# Designing a minibinder against a halobacterial MaoC-like protein

Target, a MaoC-like domain-containing protein from Halobacteria: MSGPVRYYDDLSVGDTFETRGRTITETHLVTHAGNTGDMNELQMNAAYAADTKFGERPVHAPLTYSVMEGLITSDFRNEASNVCYYGLDSMRILAATFVGDTITVHREIVDKRDKSPGGIVTFRDEVTTDDGRTVLVCETLEYIRKRPEGE

Starting binder, 94 residues: DDDDDDDDERREARRRIIRMMERSRQFLARILNGDGDGGPSKEEKKRILRRLYVAFKFQLDIYRDDDDDDDDDFIRLLENILNWLSAQYDALDR

A model of the two together, with the target as the first chain:
Amino acid sequence: MSGPVRYYDDLSVGDTFETRGRTITETHLVTHAGNTGDMNELQMNAAYAADTKFGERPVHAPLTYSVMEGLITSDFRNEASNVCYYGLDSMRILAATFVGDTITVHREIVDKRDKSPGGIVTFRDEVTTDDGRTVLVCETLEYIRKRPEGE
Amino acid sequence: DDDDDDDDERREARRRIIRMMERSRQFLARILNGDGDGGPSKEEKKRILRRLYVAFKFQLDIYRDDDDDDDDDFIRLLENILNWLSAQYDALDR
Repeated sequence: MSGPVRYYDDLSVGDTFETRGRTITETHLVTHAGNTGDMNELQMNAAYAADTKFGERPVHAPLTYSVMEGLITSDFRNEASNVCYYGLDSMRILAATFVGDTITVHREIVDKRDKSPGGIVTFRDEVTTDDGRTVLVCETLEYIRKRPEGE
Repeated sequence: DDDDDDDDERREARRRIIRMMERSRQFLARILNGDGDGGPSKEEKKRILRRLYVAFKFQLDIYRDDDDDDDDDFIRLLENILNWLSAQYDALDR
């Protein structure tokens, strides 16, 4: 189920949101490697990864980010109000994500800049796994339109 | 300037690590206490403990300053958590 339309006017600094969970699969890992060419030993060779501190293959950090964006798109964004992805600031990868992890995105609005006919909303996004690890943090900037007149 | 930005980033990192401690403790309490039949196997528990250990170790390594003086109590807390995770892992082999 998509959420209600969220216009710039409906959002306040300090508001928080959470997405549903999504489980990272072997298919995600292999498809990402194939699509990008990022076929590093750590991701592609289980025997190699078993002999590292991880003990298993971690997924690519950019894959974790991409799944984060998919969750936000599915659960937060609405095409009626969300005009575009504007930017990404201050991304940090804080821990590895693995096949079998279920990730959830936690959003907090930390800034709004009024523009006509919308505004730029800055979200602090944090990605967590079901076992409690924080794997990624960043600030996402989105251009979101104001409520149309007479609505 | 740059020094003020470093202090802010370090305080934010500390808050994130504390949240990770709280979430993982809650999760581990469920799985290590044997939440009924069908809970995670011994090997699954070991995998979870390893994942958490590596995550906390990484956070400790990047949280430490070149001059490792200015937050000894918090660093000690992280080290205690790492030791506790290792002990839980080793206990599963007994």

Binder helix 1 lies along the target's R92, E126, D130 to R133 and V137. Helix 2 meets target loops carrying K53 to E56, L94, F98 and R133, and reaches D101. All structures and outcomes here are predictions, untested by experiment.

Swaps are made in the binder, always on the best design so far, called the incumbent.

## Trial 1

What follows from R to Q at position 16 and F to L at 27?

Result: Computed binding goes down. Q16 keeps the old contact with the target's V137, while L27 retains the target's D131 but loses D130. Reduced coverage of that loop may be the cost.

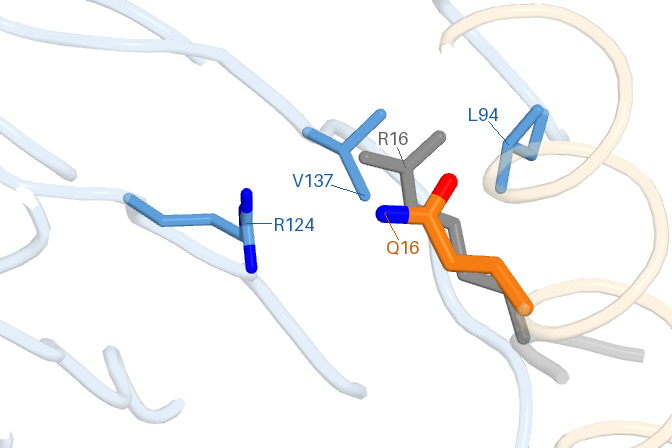
R to Q at 16 near target L94 and V137, with the old side chain gray, the new orange and target residues blue. In every panel, a dashed line is a polar contact in that particular model; a bond that most other predictions lack is treated as absent in the text.

## Trial 2

How do M to F at position 20 and F to M at 27 fare?

Result: The pair underperforms badly in silico. F20 adds the target's L94, A95 and T134 to methionine's R133 contact, and M27 shifts from D130 toward G132. Helix 2 loses contacts, so the rigid ring may crowd the interface.

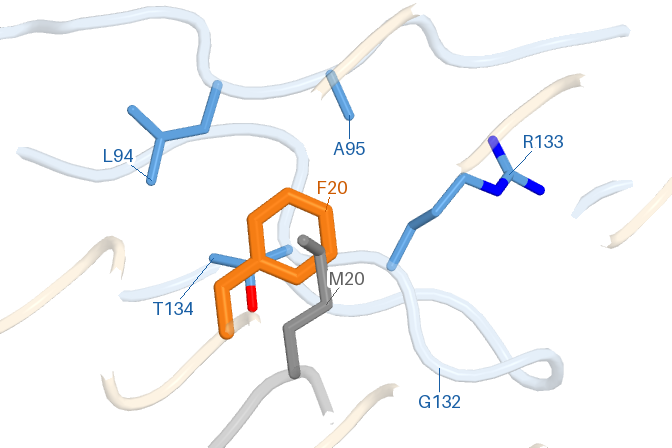
M to F at 20, with target L94, A95, R133 and T134.

## Trial 3

What about A to I at position 13 and R to V at 16?

Result: The design is predicted to bind better and becomes the incumbent. I13 reaches the target's R92, which alanine did not. V16 keeps the target's V137 and adds L94 and T134, suggesting that a compact hydrophobic group suits this largely nonpolar patch. Neither swap can be credited alone.

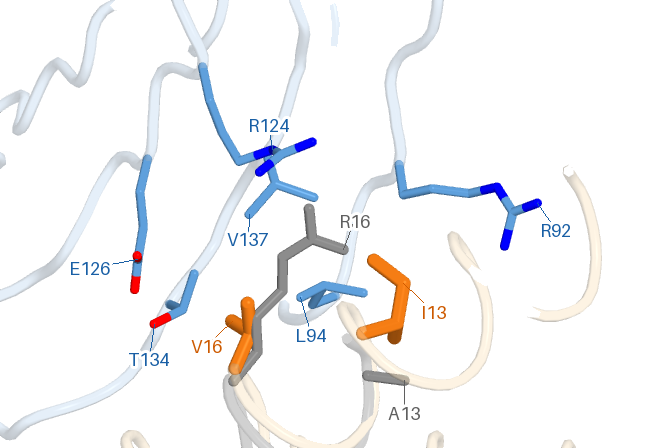
A to I at 13 and R to V at 16, with target R92, L94, T134 and V137.

## Trial 4

What comes of R to H at position 50 and A to V at 55?

Result: The modelled interaction gets much weaker. H50 hydrogen-bonds to the target's K53 backbone, where arginine only skimmed the loop. V55 meets the target's A95 and R133 as alanine did, but binder R51 loses contact with V99 and R133. Valine's bulk may displace the helix.

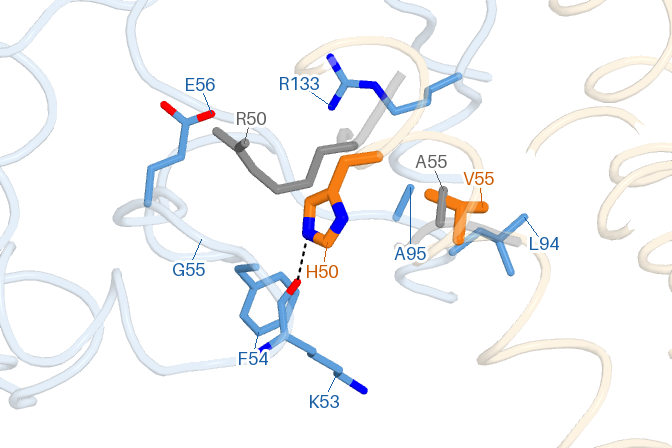
R to H at 50 and A to V at 55, with target K53, A95 and R133.

## Trial 5

What happens with R to Y at position 23 and I to K at 48?

Result: Computed binding goes down. Y23 still touches the target's G132 but gives up arginine's salt bridge to E126 and hydrogen bonds to G132 and T134. K48 forms salt bridges with the target's D130 and D131, which isoleucine hardly reached, apparently without compensating.

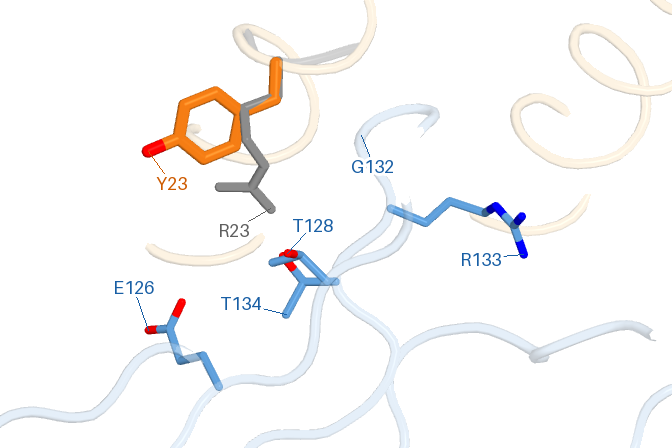
R to Y at 23, with target E126, G132 and T134.

## Trial 6

How does the binder take F to K at position 27 and A to D at 55?

Result: These swaps are predicted to weaken binding greatly. The model cannot place the binder reliably, so new contacts are unknown. Removing the ring from the target's D130 and D131 could hurt, as could confining a charge beside its A95.

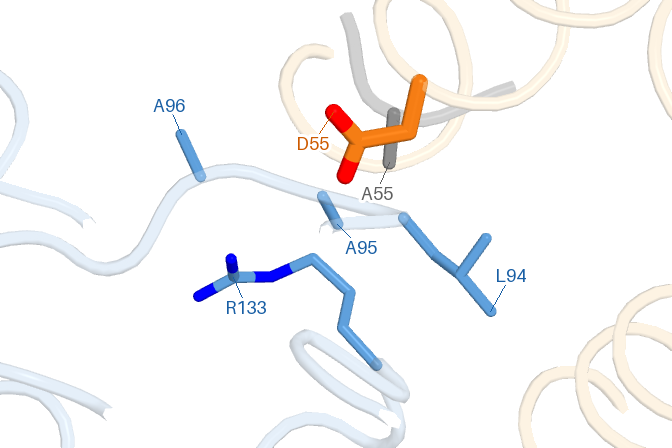
A to D at 55, with target L94, A95 and R133.

## Trial 7

And I to V at position 13 with R to H at 23?

Result: This variant is predicted to bind worse. V13 loses the target's R92 and only grazes L94. H23 drops arginine's polar links to the target's E126, G132 and T134. Both side chains may be too short to preserve these contacts.

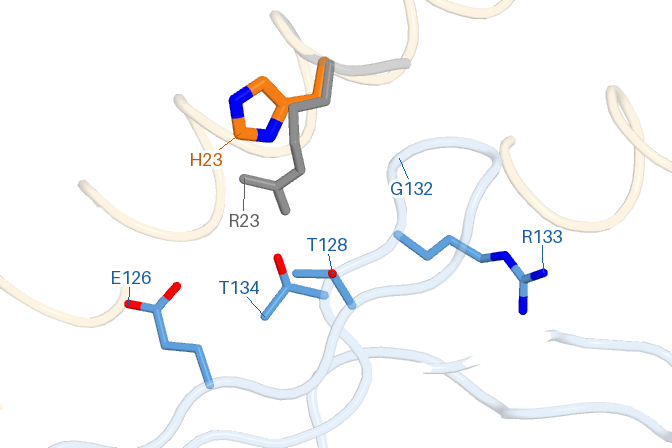
R to H at 23, with target E126, G132 and T134.

## Trial 8

What do E to Y at position 12 and L to H at 52 do?

Result: The pair outperforms in silico and is carried forward. Y12 rests against the target's R124, which glutamate only brushed, and hydrogen-bonds to E126. H52 keeps leucine's contacts with the target's D131 and R133 and adds a hydrogen bond to the D131 backbone. Together these plausibly outweigh losses elsewhere, including binder R23's salt bridge.

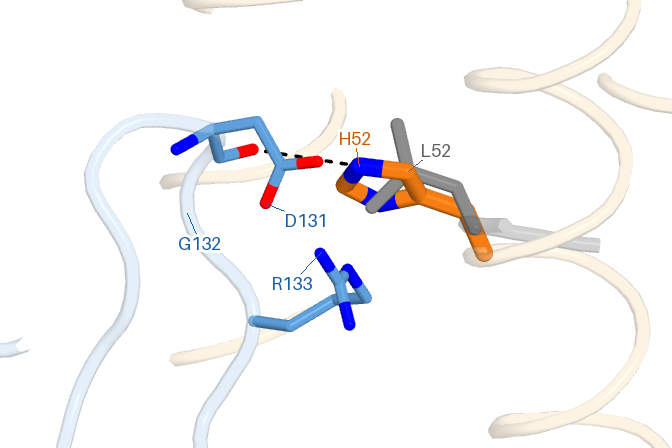
L to H at 52, with target D131, G132 and R133.

## Trial 9

What is the effect of S to A at position 24 and I to V at 62?

Result: Computed binding holds about level, and the incumbent stays. S24 scarcely reached the target's D131 and G132, and A24 makes no lasting contact. Position 62 is off the interface with either residue.

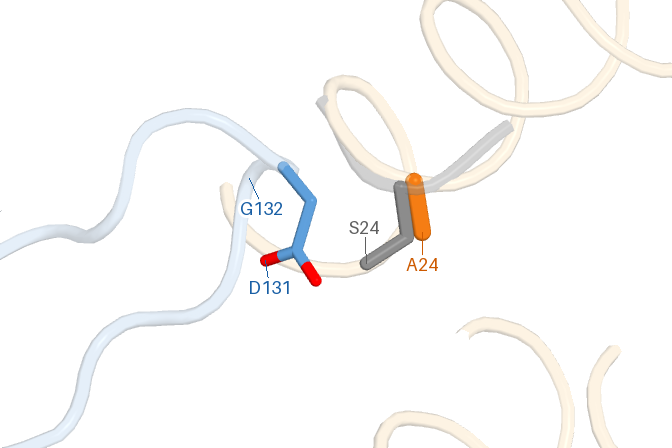
S to A at 24, with target D131 and G132.

## Trial 10

Where do R to N at position 23 and F to Y at 27 lead?

Result: The modelled interaction barely changes, so neither swap is kept. N23 retains the target's G132 but loses the T134 hydrogen bond, and Y27 retains D131 but not D130. Arginine may be more dispensable now that its salt bridge is gone.

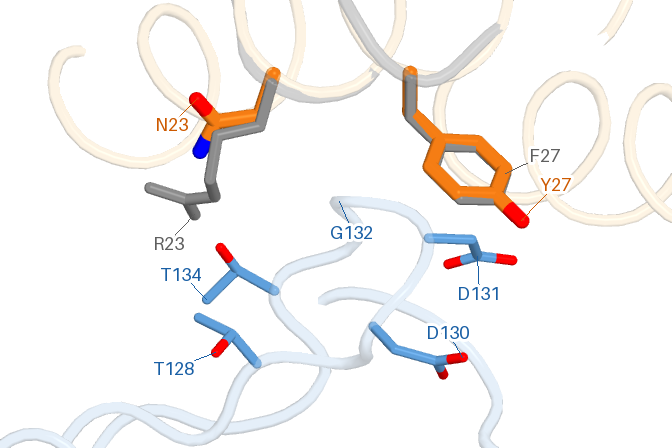
R to N at 23 and F to Y at 27, with target D130, D131, G132 and T134.

## Trial 11

What about G to K at position 38 and D to G at 67?

Result: Predicted binding is much the same, leaving the incumbent in place. Both positions lie in binder loops, without steady target contact before or after.

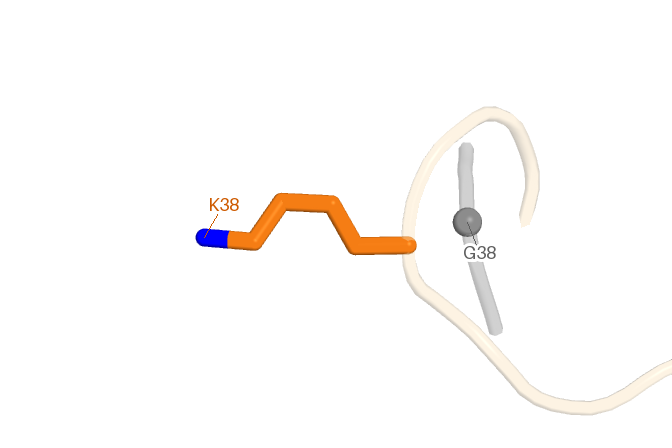
G to K at 38, with no target residue close enough to draw.

## Trial 12

How do M to A at position 20 and R to M at 51 perform?

Result: They are predicted to weaken binding. A20 loses the target's R133 and hardly reaches T134. M51 still touches the target's E56, F98 and R133, but an uncharged side chain cannot keep the salt bridges to E56 and D101. Either loss could be responsible.

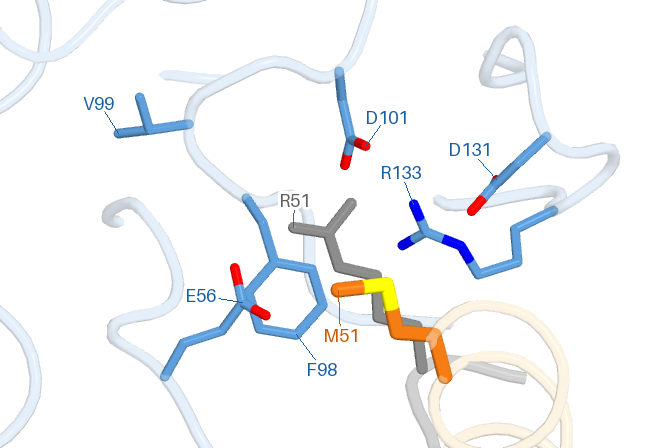
R to M at 51, with target E56, F98, D101 and R133.

## Trial 13

What follows from Q to L at position 59 and Y to R at 89?

Result: In silico it is roughly a tie, and the incumbent remains. L59 trades a hydrogen bond to the target's L94 backbone for nonpolar contact with that residue, perhaps an even exchange. Position 89, on helix 3, has no steady target contact either way.

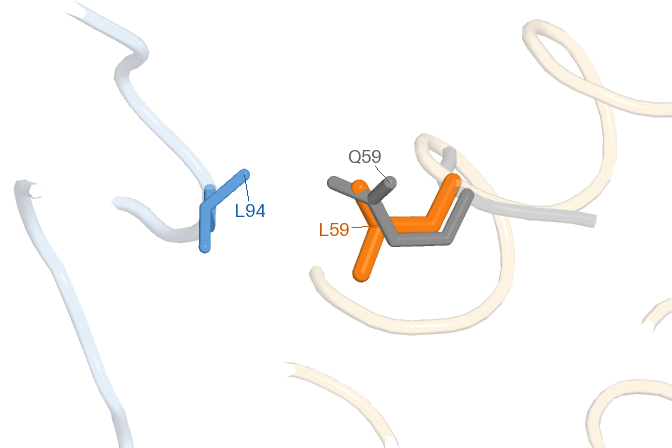
Q to L at 59, with target L94.

## Trial 14

What if F to Y at position 27 accompanies Y to R at 89?

Result: Computed binding hardly moves, and neither swap is adopted. Y27 again keeps the target's D131 and loses D130, while R89 stays off the interface. Tyrosine seems an adequate substitute, perhaps because it preserves the ring.

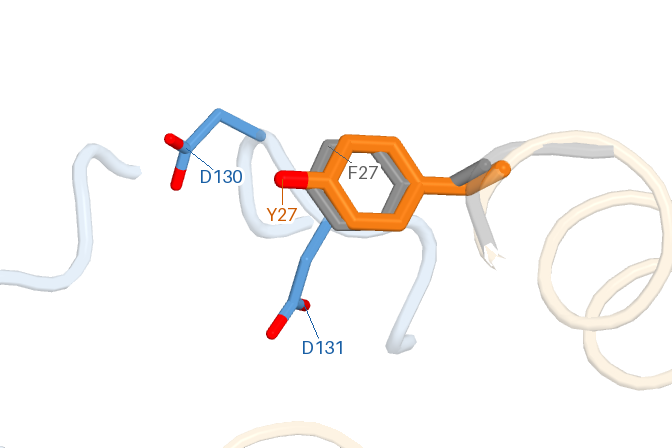
F to Y at 27, with target D130 and D131.

## Trial 15

What comes of V to Y at position 16 and F to L at 27?

Result: The modelled interaction gets weaker. Y16 keeps the target's V137 but leaves L94 and T134 for R124 and E126, and binder Y12 loses its hydrogen bond to E126. The tyrosines may compete for space. L27 only skims the target loop that phenylalanine covered.

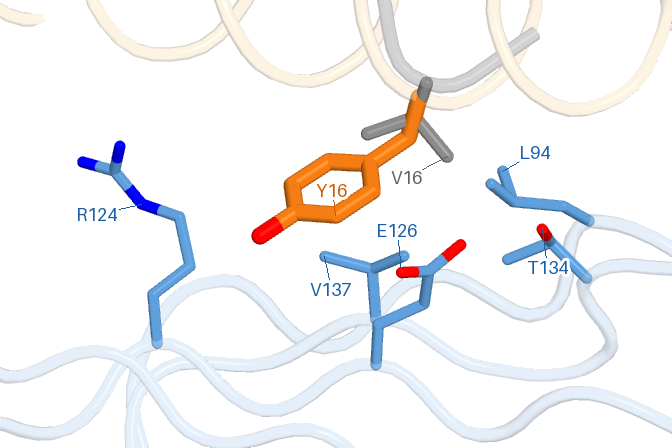
V to Y at 16, with target L94, R124, E126, T134 and V137.

## Trial 16

How do R to Q at position 15 and F to Y at 58 fare?

Result: Predicted binding is essentially unchanged, so the incumbent stands. Q15 removes a positive charge near the target's R124, with no evident benefit. Either ring at 58 only grazes the target's I93 and L94.

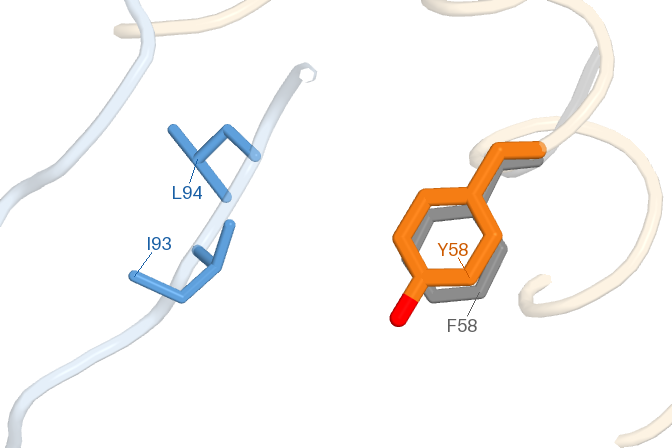
F to Y at 58, with target I93 and L94.

## What this target wants

The best design comes from trial 8 and carries Y12, I13, V16 and H52. It is predicted to bind far better than the start, with a confidently modelled interface.

Final sequence: DDDDDDDDERRYIRRVIIRMMERSRQFLARILNGDGDGGPSKEEKKRILRRHYVAFKFQLDIYRDDDDDDDDDFIRLLENILNWLSAQYDALDR

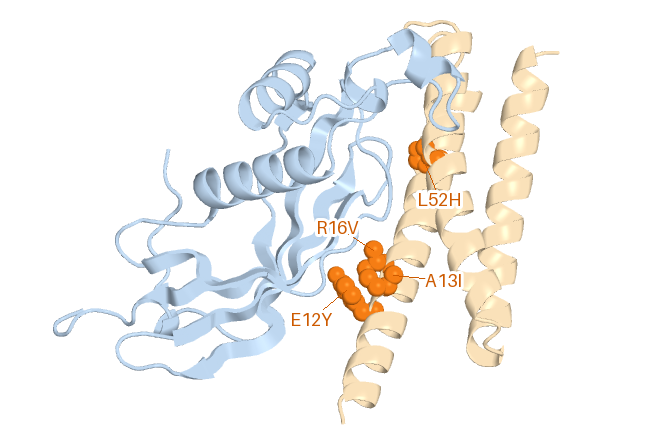
The final complex, target pale blue and binder pale orange, with changed side chains as orange spheres.

Because swaps came in pairs, individual preferences are inferences. On helix 1, the predictions favor tyrosine at 12 against the target's R124 and E126, a compact hydrophobe at 16 against L94, T134 and V137, flexible methionine at 20, and an aromatic ring at 27 beside D131. Isoleucine accompanies a gain at 13, though its contact does not persist in the final model. Position 23 suits arginine and, in the final design, tolerates asparagine.

On helix 2, they favor arginine at 51 for the target's E56 and D101, histidine at 52 for the D131 backbone, and small alanine at 55 against A95.

Designs fare worse in silico with rings at 16, 20 or 23, alanine at 20, nonaromatic residues at 27, methionine at 51, or larger side chains at 55. The swaps tried away from the interface make little predicted difference.